# Fitting an antibody to a ParE-like toxin domain

How can a binder cover greasy side chains when charges of both signs lie beside them? Burying hydrophobic surface generally pays, while stripping water from an unpartnered charge costs. That problem arises on our target, a bacterial type II toxin-antitoxin ParE-like toxin domain-containing protein. The site combines strands, helices and a short acidic loop.

Target sequence: MKVYETQKFRRLREKLKSNTEKDALKNAIVEVVKNPLAYKKLKGEFKDMRRYKYTIDGQERRLIFKIEGDILYLVSFGPREGIYK

Starting antibody Fv: VH: DVQLQESGPSLVKPSQTLSLTCSVTGDSISRGSWSWIRKFPGNRLEYMGYVGYKGRTFYNPSLKSRISITRDTSKNQYYLDLNSVTTEDTATYYCANGGLEYWGQGTLVTVSA VL: DIVLTQSPATLSVTPGNSVSLSCRASQSVILFLHWYQQKSHESPRLLIKFATMSLSGIPSRFSGSGSGTDFTLSINSVETEDFGMYFCQQSLRPADTFGGGTKLEIK

Folding the sequences together gives this model.
């Protein structure tokens, strides 16, 4: 399976400063890549996207990705609020 | 047990089109992306592109005006066409699945007058 | 384009010793860095995917580490069948790119 990042994902990733945030994101990506179809599609206008939840010091984060054939796109990540903008 | 096998000419003249076939067994090519890679003399590898889901393609920008990758799901084959070749296109050509885990044996194509 | 720089270009080693091969990316590839072995007259063989994940059937003496821009393939106690070329490859940003390779040879 090929994995690509979107421009939005790259922009958000390049803004990360905390090693804790970077490590948590890396671990989330690893878990998604192991079995990406295990994560259900979202509903509504984002129905082609999937989410993986992770936490940093008790605070929820989400990794948003899309699967198209055998290609996985890393779309967005971060706190629940505003993640879909 | 996915197996890939390249076939096609070993010698192509400059300005002609290099055309190769990859035959796939052990999986359906409709269910994935399928790549072409080449290795130049001197051990430099270049990812050329893929054909994948719904026949969508990606081509390396360095080759975009010259390359075409197509497929025939009824034959379980996919194809490389590289137009207007020069001696710089002399390389060993490999087909591989999208994850580059399964590779064909490779076929040397020499571009020479 | 993401450039992958492998070092050293050639690594001479006596069987039984351990070695480390370096791959450095011009920009972060996160963990989308993969390692291949290619022996003479053979196709590339995927050893490690996603920086650290060994494929089934790969000897345990091979391991990968690193993330971001700096990656290492380690071979603990090199065996005679390990000699050949080693390539890194990134798959985060299309087009995928390969490093220039490290030749592992007998000392």
């Amino acid at each position: 399976m090929k994995v690509y990042e979107t421009q939005k994902f790259r922009r958000l990733r390049e803004k990360l400063k905390s090693n804790t945030e970077k490590d948590a994101l890396k671990n989330a990506i690893v878990e998604v890549v192991k079995n990406p179809l295990a994560y259900k599609k979202l509903k509504g206008e984002f129905k082609d996207m999937r989410r993986y939840k992770y936490t940093i010091d008790g605070q929820e984060r989400r990794l948003i990705f899309k699967i198209e054939g055998d290609i996985l796109y890393l779309v967005s990540f971060g706190p629940r609020e505003g993640i879909y903008k | 047990d996915v197996q890939l096998q390249e076939s096609g000419p070993s010698l192509v003249k400059p300005s002609q089109t290099l055309s190769l076939t990859c035959s796939v067994t052990g999986d359906s090519i409709s269910r994935g992306s399928w790549s072409w890679i080449r290795k130049f003399p001197g051990n430099r590898l270049e990812y050329m592109g893929y054909v994948g889901y719904k026949g969508r393609t990606f081509y390396n920008p360095s080759l975009k005006s010259r390359i075409s990758i197509t497929r025939d799901t009824s034959k379980n084959q996919y194809y490389l066409d590289l137009n207007s070749v020069t001696t710089e296109d002399t390389a060993t050509y490999y087909c591989a699945n999208g994850g580059l885990e399964y590779w064909g044996q490779g076929t040397l194509v020499t571009v020479s007058a | 384009d993401i450039v992958l720089t492998q070092s050293p270009a050639t690594l001479s080693v006596t069987p039984g010793n351990s070695v480390s091969l370096s791959c450095r990316a011009s920009q972060s590839v996160i963990l989308f860095l993969h390692w291949y072995q290619q022996k003479s007259h053979e196709s590339p063989r995927l050893l490690i995917k996603f920086a650290t994940m060994s494929l089934s059937g790969i000897p345990s003496r091979f391991s990968g580490s690193g993330s971001g821009t700096d990656f290492t393939l380690s071979i603990n106690s090199v065996e005679t069948e390990d000699f050949g070329m080693y390539f890194c490859q990134q798959s985060l940003r299309p087009a995928d790119t390969f490093g220039g390779g490290t030749k592992l040879e007998i000392k």

All structures and binding effects here come from prediction, not measurement. H: and L: mark the binder's heavy and light chains, each numbered sequentially, and unprefixed residues belong to the target. Each trial tests a swap against the parent sequence, the best design so far.

## Trial 1: H:R56D

Does H:R56D, in CDR-H2, reduce the binder's hold on the target?

Result: No, the predicted hold is about the same.

H:R56 forms a salt bridge with E68, whereas aspartate finds no steady partner. The bridge seems to add little, and the parent sequence stays.

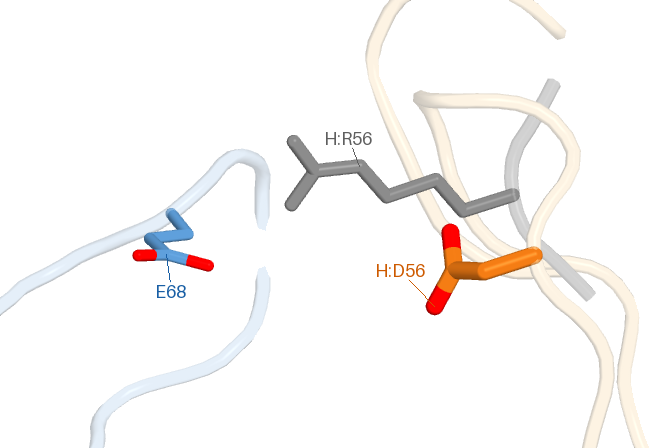
H:R56D beside E68, with the old side chain gray, the new one orange and target residues blue. Here and below, any dashes link polar atoms that lie close in one sampled model; the text counts only contacts that most of the models share.

## Trial 2: L:L92F

How is binding affected by L:L92F, in CDR-L3?

Result: It isn't, really, in the prediction.

Phenylalanine rests against E5 as leucine does and also reaches R13, but L:I30 loses touch with I29. Gain and loss may cancel, and leucine stays.

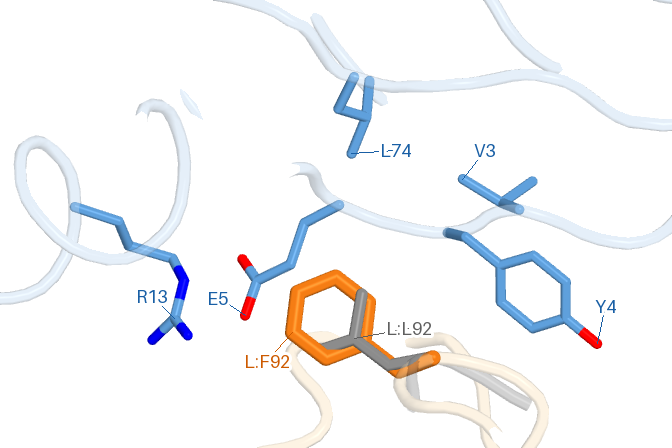
L:L92F with V3, Y4, E5, R13 and L74.

## Trial 3: H:G98D

Does H:G98D, in CDR-H3, impair binding?

Result: Yes, predicted binding is impaired.

The glycine backbone hydrogen-bonds to K2. Aspartate might seem a natural partner for lysine, but the variant cannot be placed reliably on the target. Perhaps a side chain lacks room here. Glycine remains.

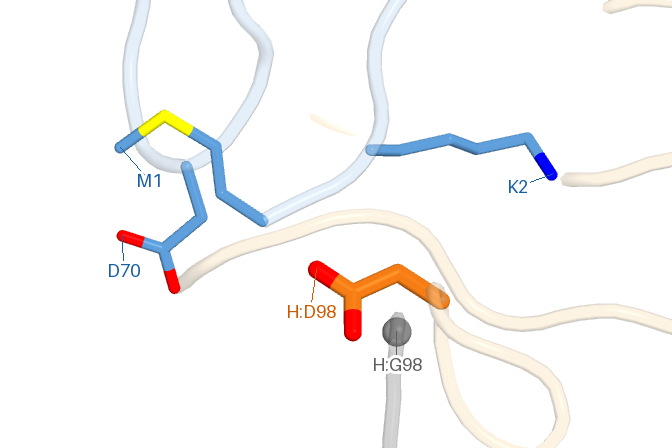
H:G98D with M1, K2 and D70.

## Trial 4: H:G32K

With H:G32K in CDR-H1, is binding stronger or weaker?

Result: Stronger, as modelled.

Glycine only grazes D70, while lysine lies against it. Packing also appears between H:S33 and I71, L:I30 and K26, and L:M53 and K34. A positive charge plausibly suits this acidic loop, though no salt bridge is seen. H:K32 joins the parent sequence.

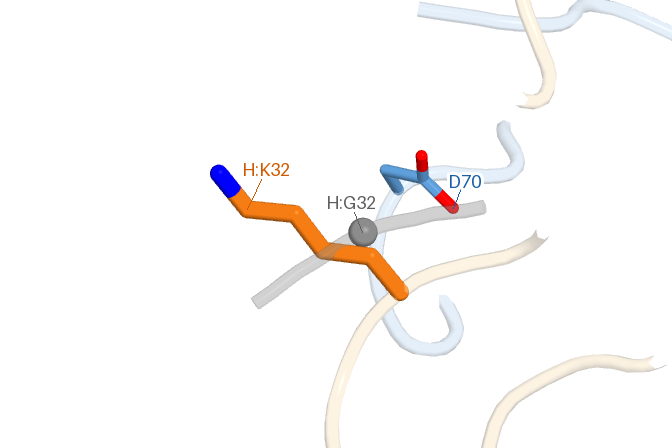
H:G32K beside D70.

## Trial 5: L:L92R

Does L:L92R, in CDR-L3, favour binding or disfavour it?

Result: It strongly disfavours predicted binding.

Leucine sits against E5, but with arginine no trustworthy binding arrangement emerges. Repulsion from nearby R10 and R13 may outweigh any attraction to E5. The swap is dropped.

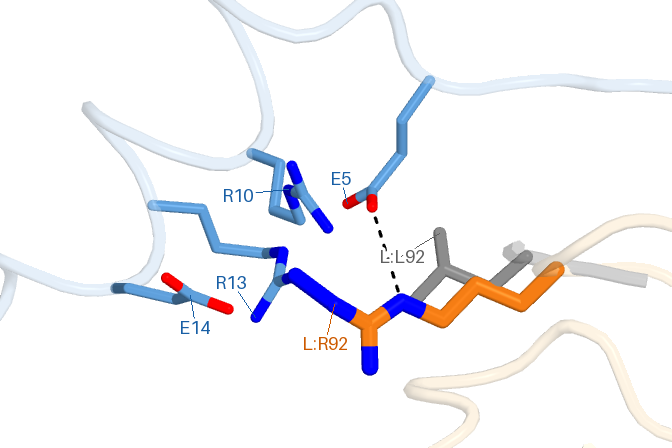
L:L92R with E5, R10, R13 and E14.

## Trial 6: H:S33K

What's the verdict on H:S33K, in CDR-H1?

Result: Unfavourable, with much weaker predicted binding.

Serine hydrogen-bonds to D70, including through backbone, and touches I71. With lysine, the binder's placement becomes uncertain. A long side chain probably disrupts this close fit despite its complementary charge, so serine stays.

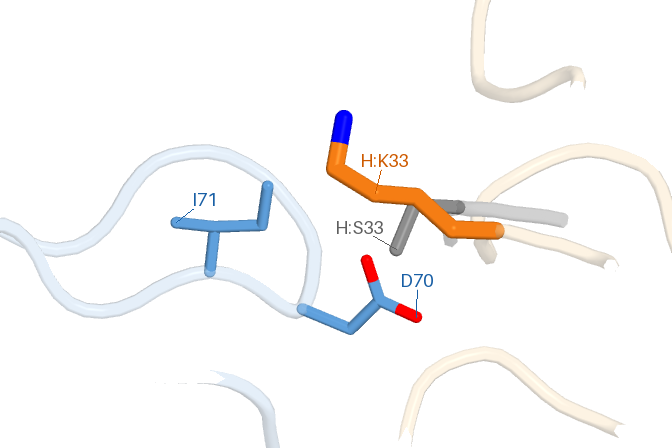
H:S33K with D70 and I71.

## Trial 7: L:L31I

Does L:L31I, in CDR-L1, loosen the binder's grip?

Result: No, the predicted grip becomes much firmer.

Both isomers lie against K26, I29 and V30 on a target helix. Elsewhere, H:S33 leaves I71, and L:R93 loses salt bridges to E5 and E14. These contacts do not explain the gain, although isoleucine's branching next to the backbone may fit the helix better. L:I31 is carried forward.

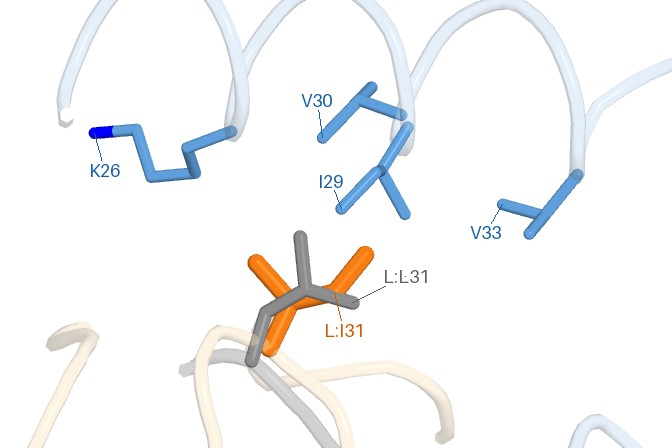
L:L31I with K26, I29, V30 and V33.

## Trial 8: L:I30E

How does binding respond to L:I30E, in CDR-L1?

Result: Very negatively, the prediction says.

Isoleucine spans R13, K26 and I29. Glutamate keeps only R13, adding a salt bridge to it. The ion pair apparently cannot replace the lost nonpolar packing, so isoleucine stays.

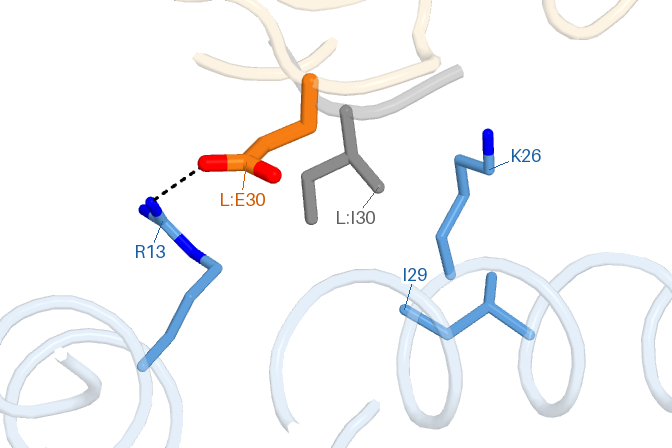
L:I30E with R13, K26 and I29.

## Trial 9: H:R31G

Does H:R31G, in CDR-H1, impair binding?

Result: No, predicted binding is left intact.

Arginine and glycine alike merely brush G69 and D70, suggesting that this side chain does little at the interface. The parent sequence is unchanged.

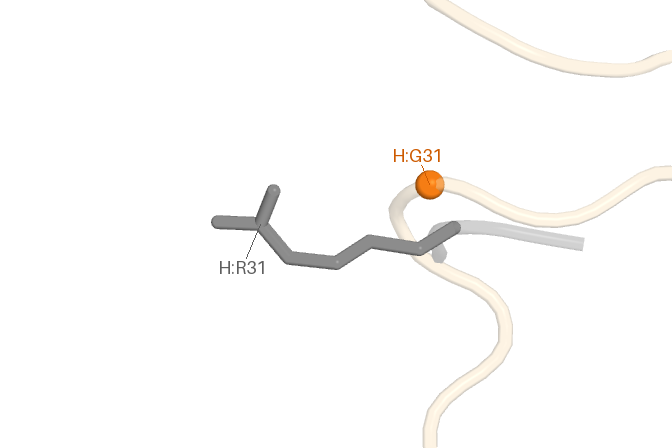
H:R31G, with no target residue near enough to draw.

## Trial 10: L:D96F

Which word fits binding after L:D96F in CDR-L3: stronger or weaker?

Result: Weaker, by prediction.

Aspartate's salt bridge to K2 gives way to ring packing against K2 and Y4. L:R93 regains its bridge to E5, but H:G98 loses its hydrogen bond to K2 and H:Y53 leaves G69. K2 seems to need its polar partners, and aspartate stays.

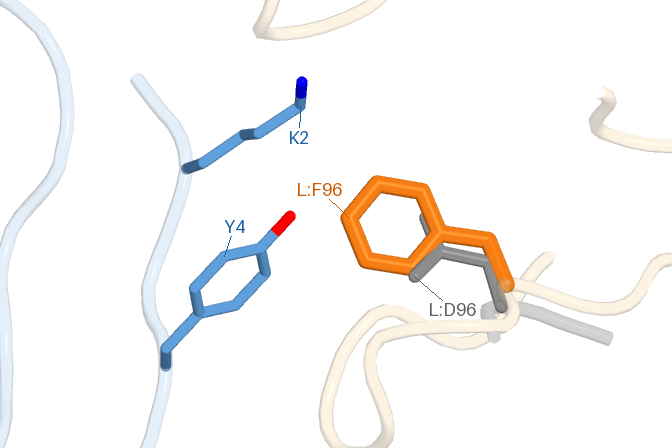
L:D96F with K2 and Y4.

## Trial 11: H:R56I

Is binding favoured or disfavoured by H:R56I, in CDR-H2?

Result: Neither, it seems from the prediction.

The E68 salt bridge disappears, and isoleucine makes no lasting contact. As with aspartate, the loss hardly registers, perhaps because water competes for these charges. Arginine remains.

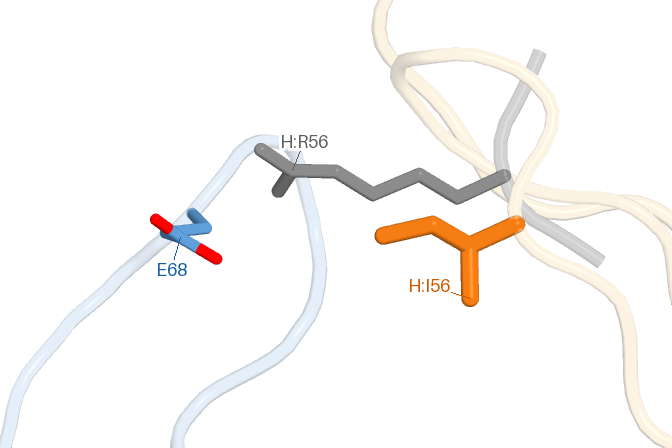
H:R56I beside E68.

## Trial 12: H:S33T

What's the verdict on H:S33T, in CDR-H1?

Result: Neutral, with predicted binding about unchanged.

Threonine preserves serine's hydrogen bonds to D70 and adds contact with K2. Together with the lysine result, this suggests that a small hydroxyl side chain is what matters. Serine is retained.

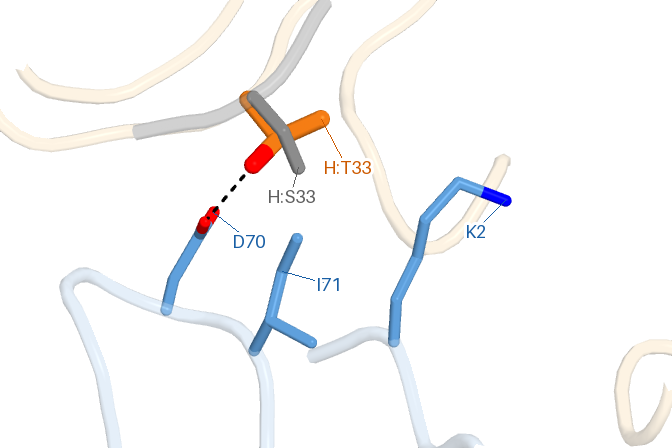
H:S33T with K2, D70 and I71.

## Trial 13: H:G98W

Does H:G98W, in CDR-H3, reduce the hold on the target?

Result: Yes, the predicted hold is greatly reduced.

Tryptophan presses against K2 and I71, and L:R93 gains a bridge to E14. However, the backbone hydrogen bond to K2 goes, H:Y50 leaves I71 and H:Y53 leaves G69. Crowding would account for both this result and aspartate's. Glycine stays.

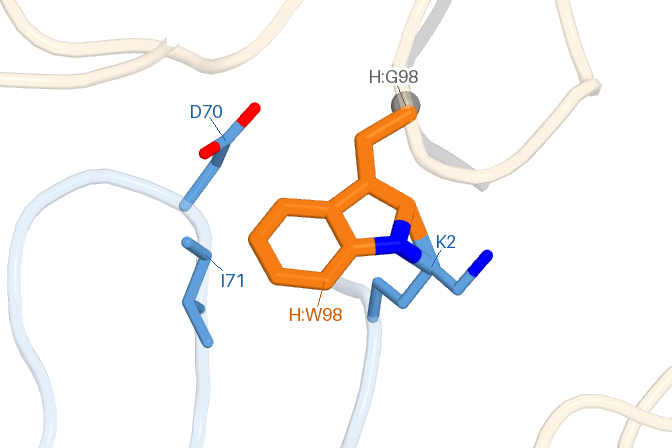
H:G98W with K2, D70 and I71.

## Trial 14: H:Y50F

How is binding affected by H:Y50F, in CDR-H2?

Result: Hardly at all, as computed.

Either ring nestles against K2, Y4 and I71, so the hydroxyl appears dispensable. The parent sequence keeps tyrosine.

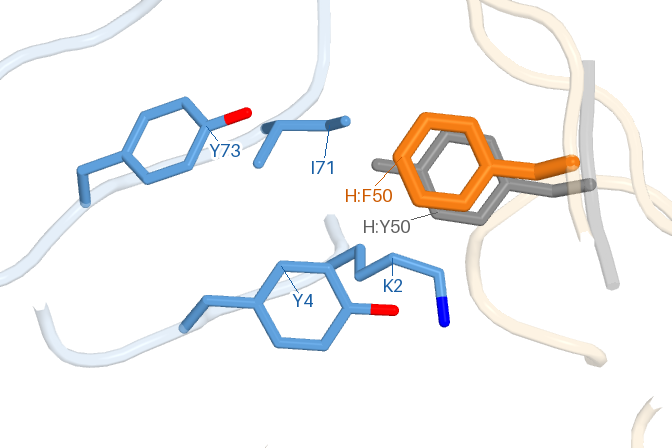
H:Y50F with K2, Y4, I71 and Y73.

## Trial 15: L:I31M

Does L:I31M, in CDR-L1, impair binding?

Result: Yes, predicted binding is severely impaired.

Methionine retains I29 and V30 but loses K26, while H:S33 regains I71. Leucine reaches K26 and still trails isoleucine, so shape probably matters beyond that contact. Flexible, unbranched methionine may fit loosely. Isoleucine remains.

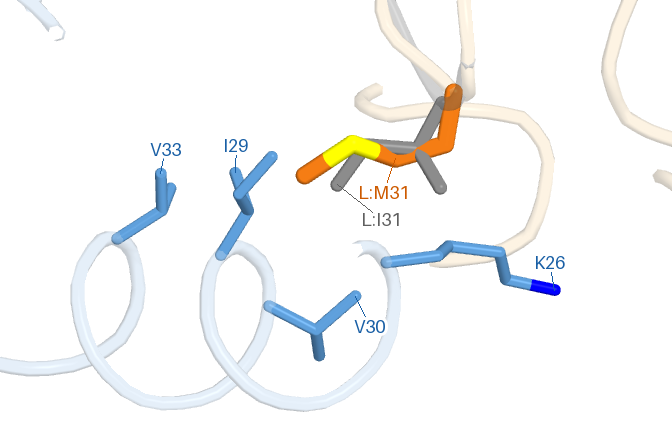
L:I31M with K26, I29, V30 and V33.

## Trial 16: L:L92I

Does L:L92I, in CDR-L3, make binding stronger or weaker?

Result: Stronger, in the model.

Isoleucine keeps leucine's packing against E5 and adds a hydrogen bond between their backbones. The L:R93 bridge to E5 and the H:S33 contact with I71 return. Isoleucine favours extended backbones, which may align the loop with the target strand. L:I92 enters the parent sequence.

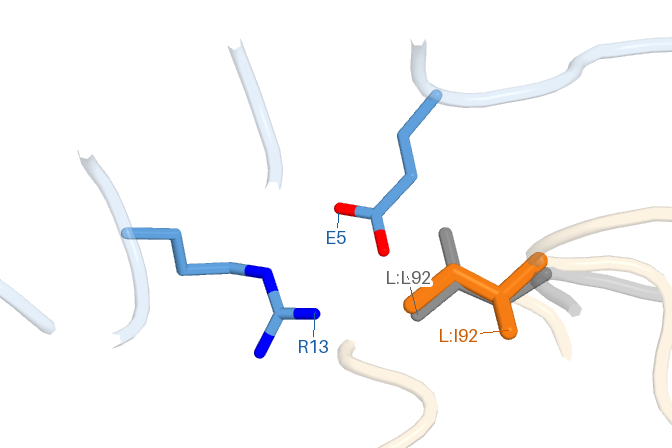
L:L92I with E5 and R13.

## Trial 17: L:S28Q

Does L:S28Q, in CDR-L1, favour binding or disfavour it?

Result: Neither, as far as the prediction shows.

Glutamine, like serine, only skims R13, so its extra length seems to buy nothing. Serine stays.

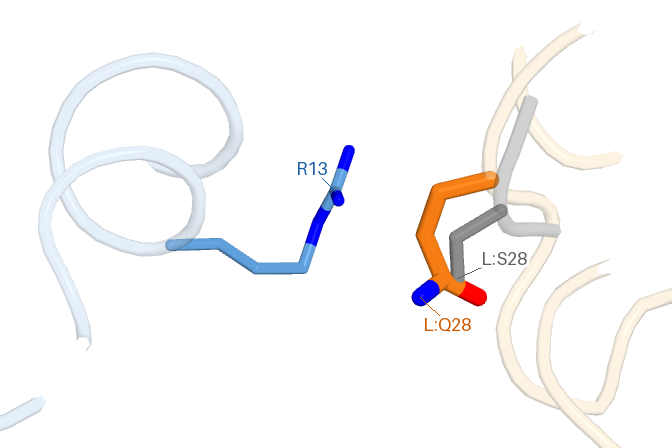
L:S28Q beside R13.

## Trial 18: L:I30E

What's the verdict on L:I30E in CDR-L1, now that the parent sequence carries L:I92?

Result: Unfavourable, with weaker predicted binding.

Glutamate again gives up K26 and I29, this time touching R13 without a salt bridge. Both trials point to a need for nonpolar packing here, and the swap is dropped.

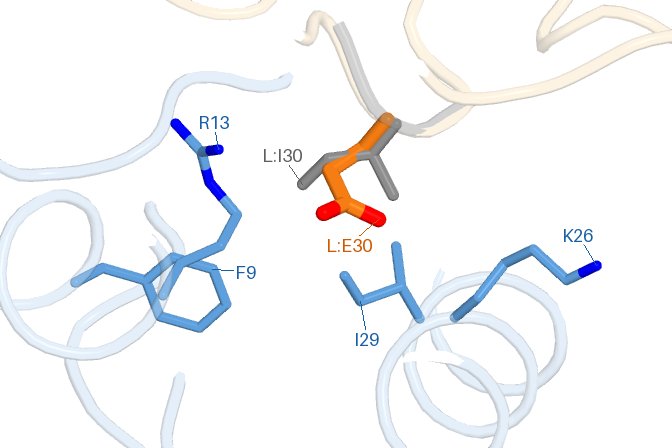
L:I30E with F9, R13, K26 and I29.

## The resulting design

The best design combines H:G32K, L:L31I and L:L92I. It is predicted to bind far better than the starting antibody, with a confidently modelled interface.

Final sequence: VH: DVQLQESGPSLVKPSQTLSLTCSVTGDSISRKSWSWIRKFPGNRLEYMGYVGYKGRTFYNPSLKSRISITRDTSKNQYYLDLNSVTTEDTATYYCANGGLEYWGQGTLVTVSA VL: DIVLTQSPATLSVTPGNSVSLSCRASQSVIIFLHWYQQKSHESPRLLIKFATMSLSGIPSRFSGSGSGTDFTLSINSVETEDFGMYFCQQSIRPADTFGGGTKLEIK

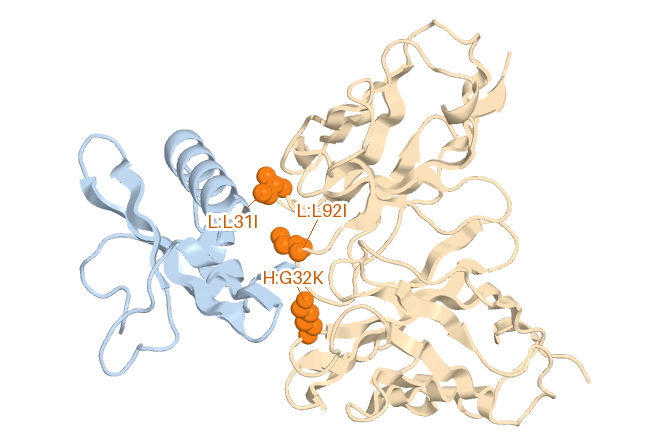
The final complex, with the target pale blue, the binder pale orange and side chains changed from the start as orange spheres.

## What this target wants

Against the helical patch at K26, I29 and V30, the predictions favour branched hydrophobic side chains: isoleucine at both L:30 and L:31. Nearby, L:F32 and L:F50 cover V3 and its hydrophobic neighbours, though neither is varied here.

Along the first strand, they favour isoleucine at L:92, pairing with the E5 backbone, and an acid at L:96 and glycine at H:98, both meeting K2. Tyrosine or phenylalanine serves at H:50. At D70, they favour lysine at H:32 and a small hydroxyl side chain at H:33. H:31, H:56 and L:28 tolerate the swaps tried.

The predictions argue against glutamate at L:30, methionine at L:31, arginine at L:92, phenylalanine at L:96, lysine at H:33, and aspartate or tryptophan at H:98. An opposite charge nearby is not enough reason for a swap, because the new side chain must also preserve the packing and hydrogen bonds around it.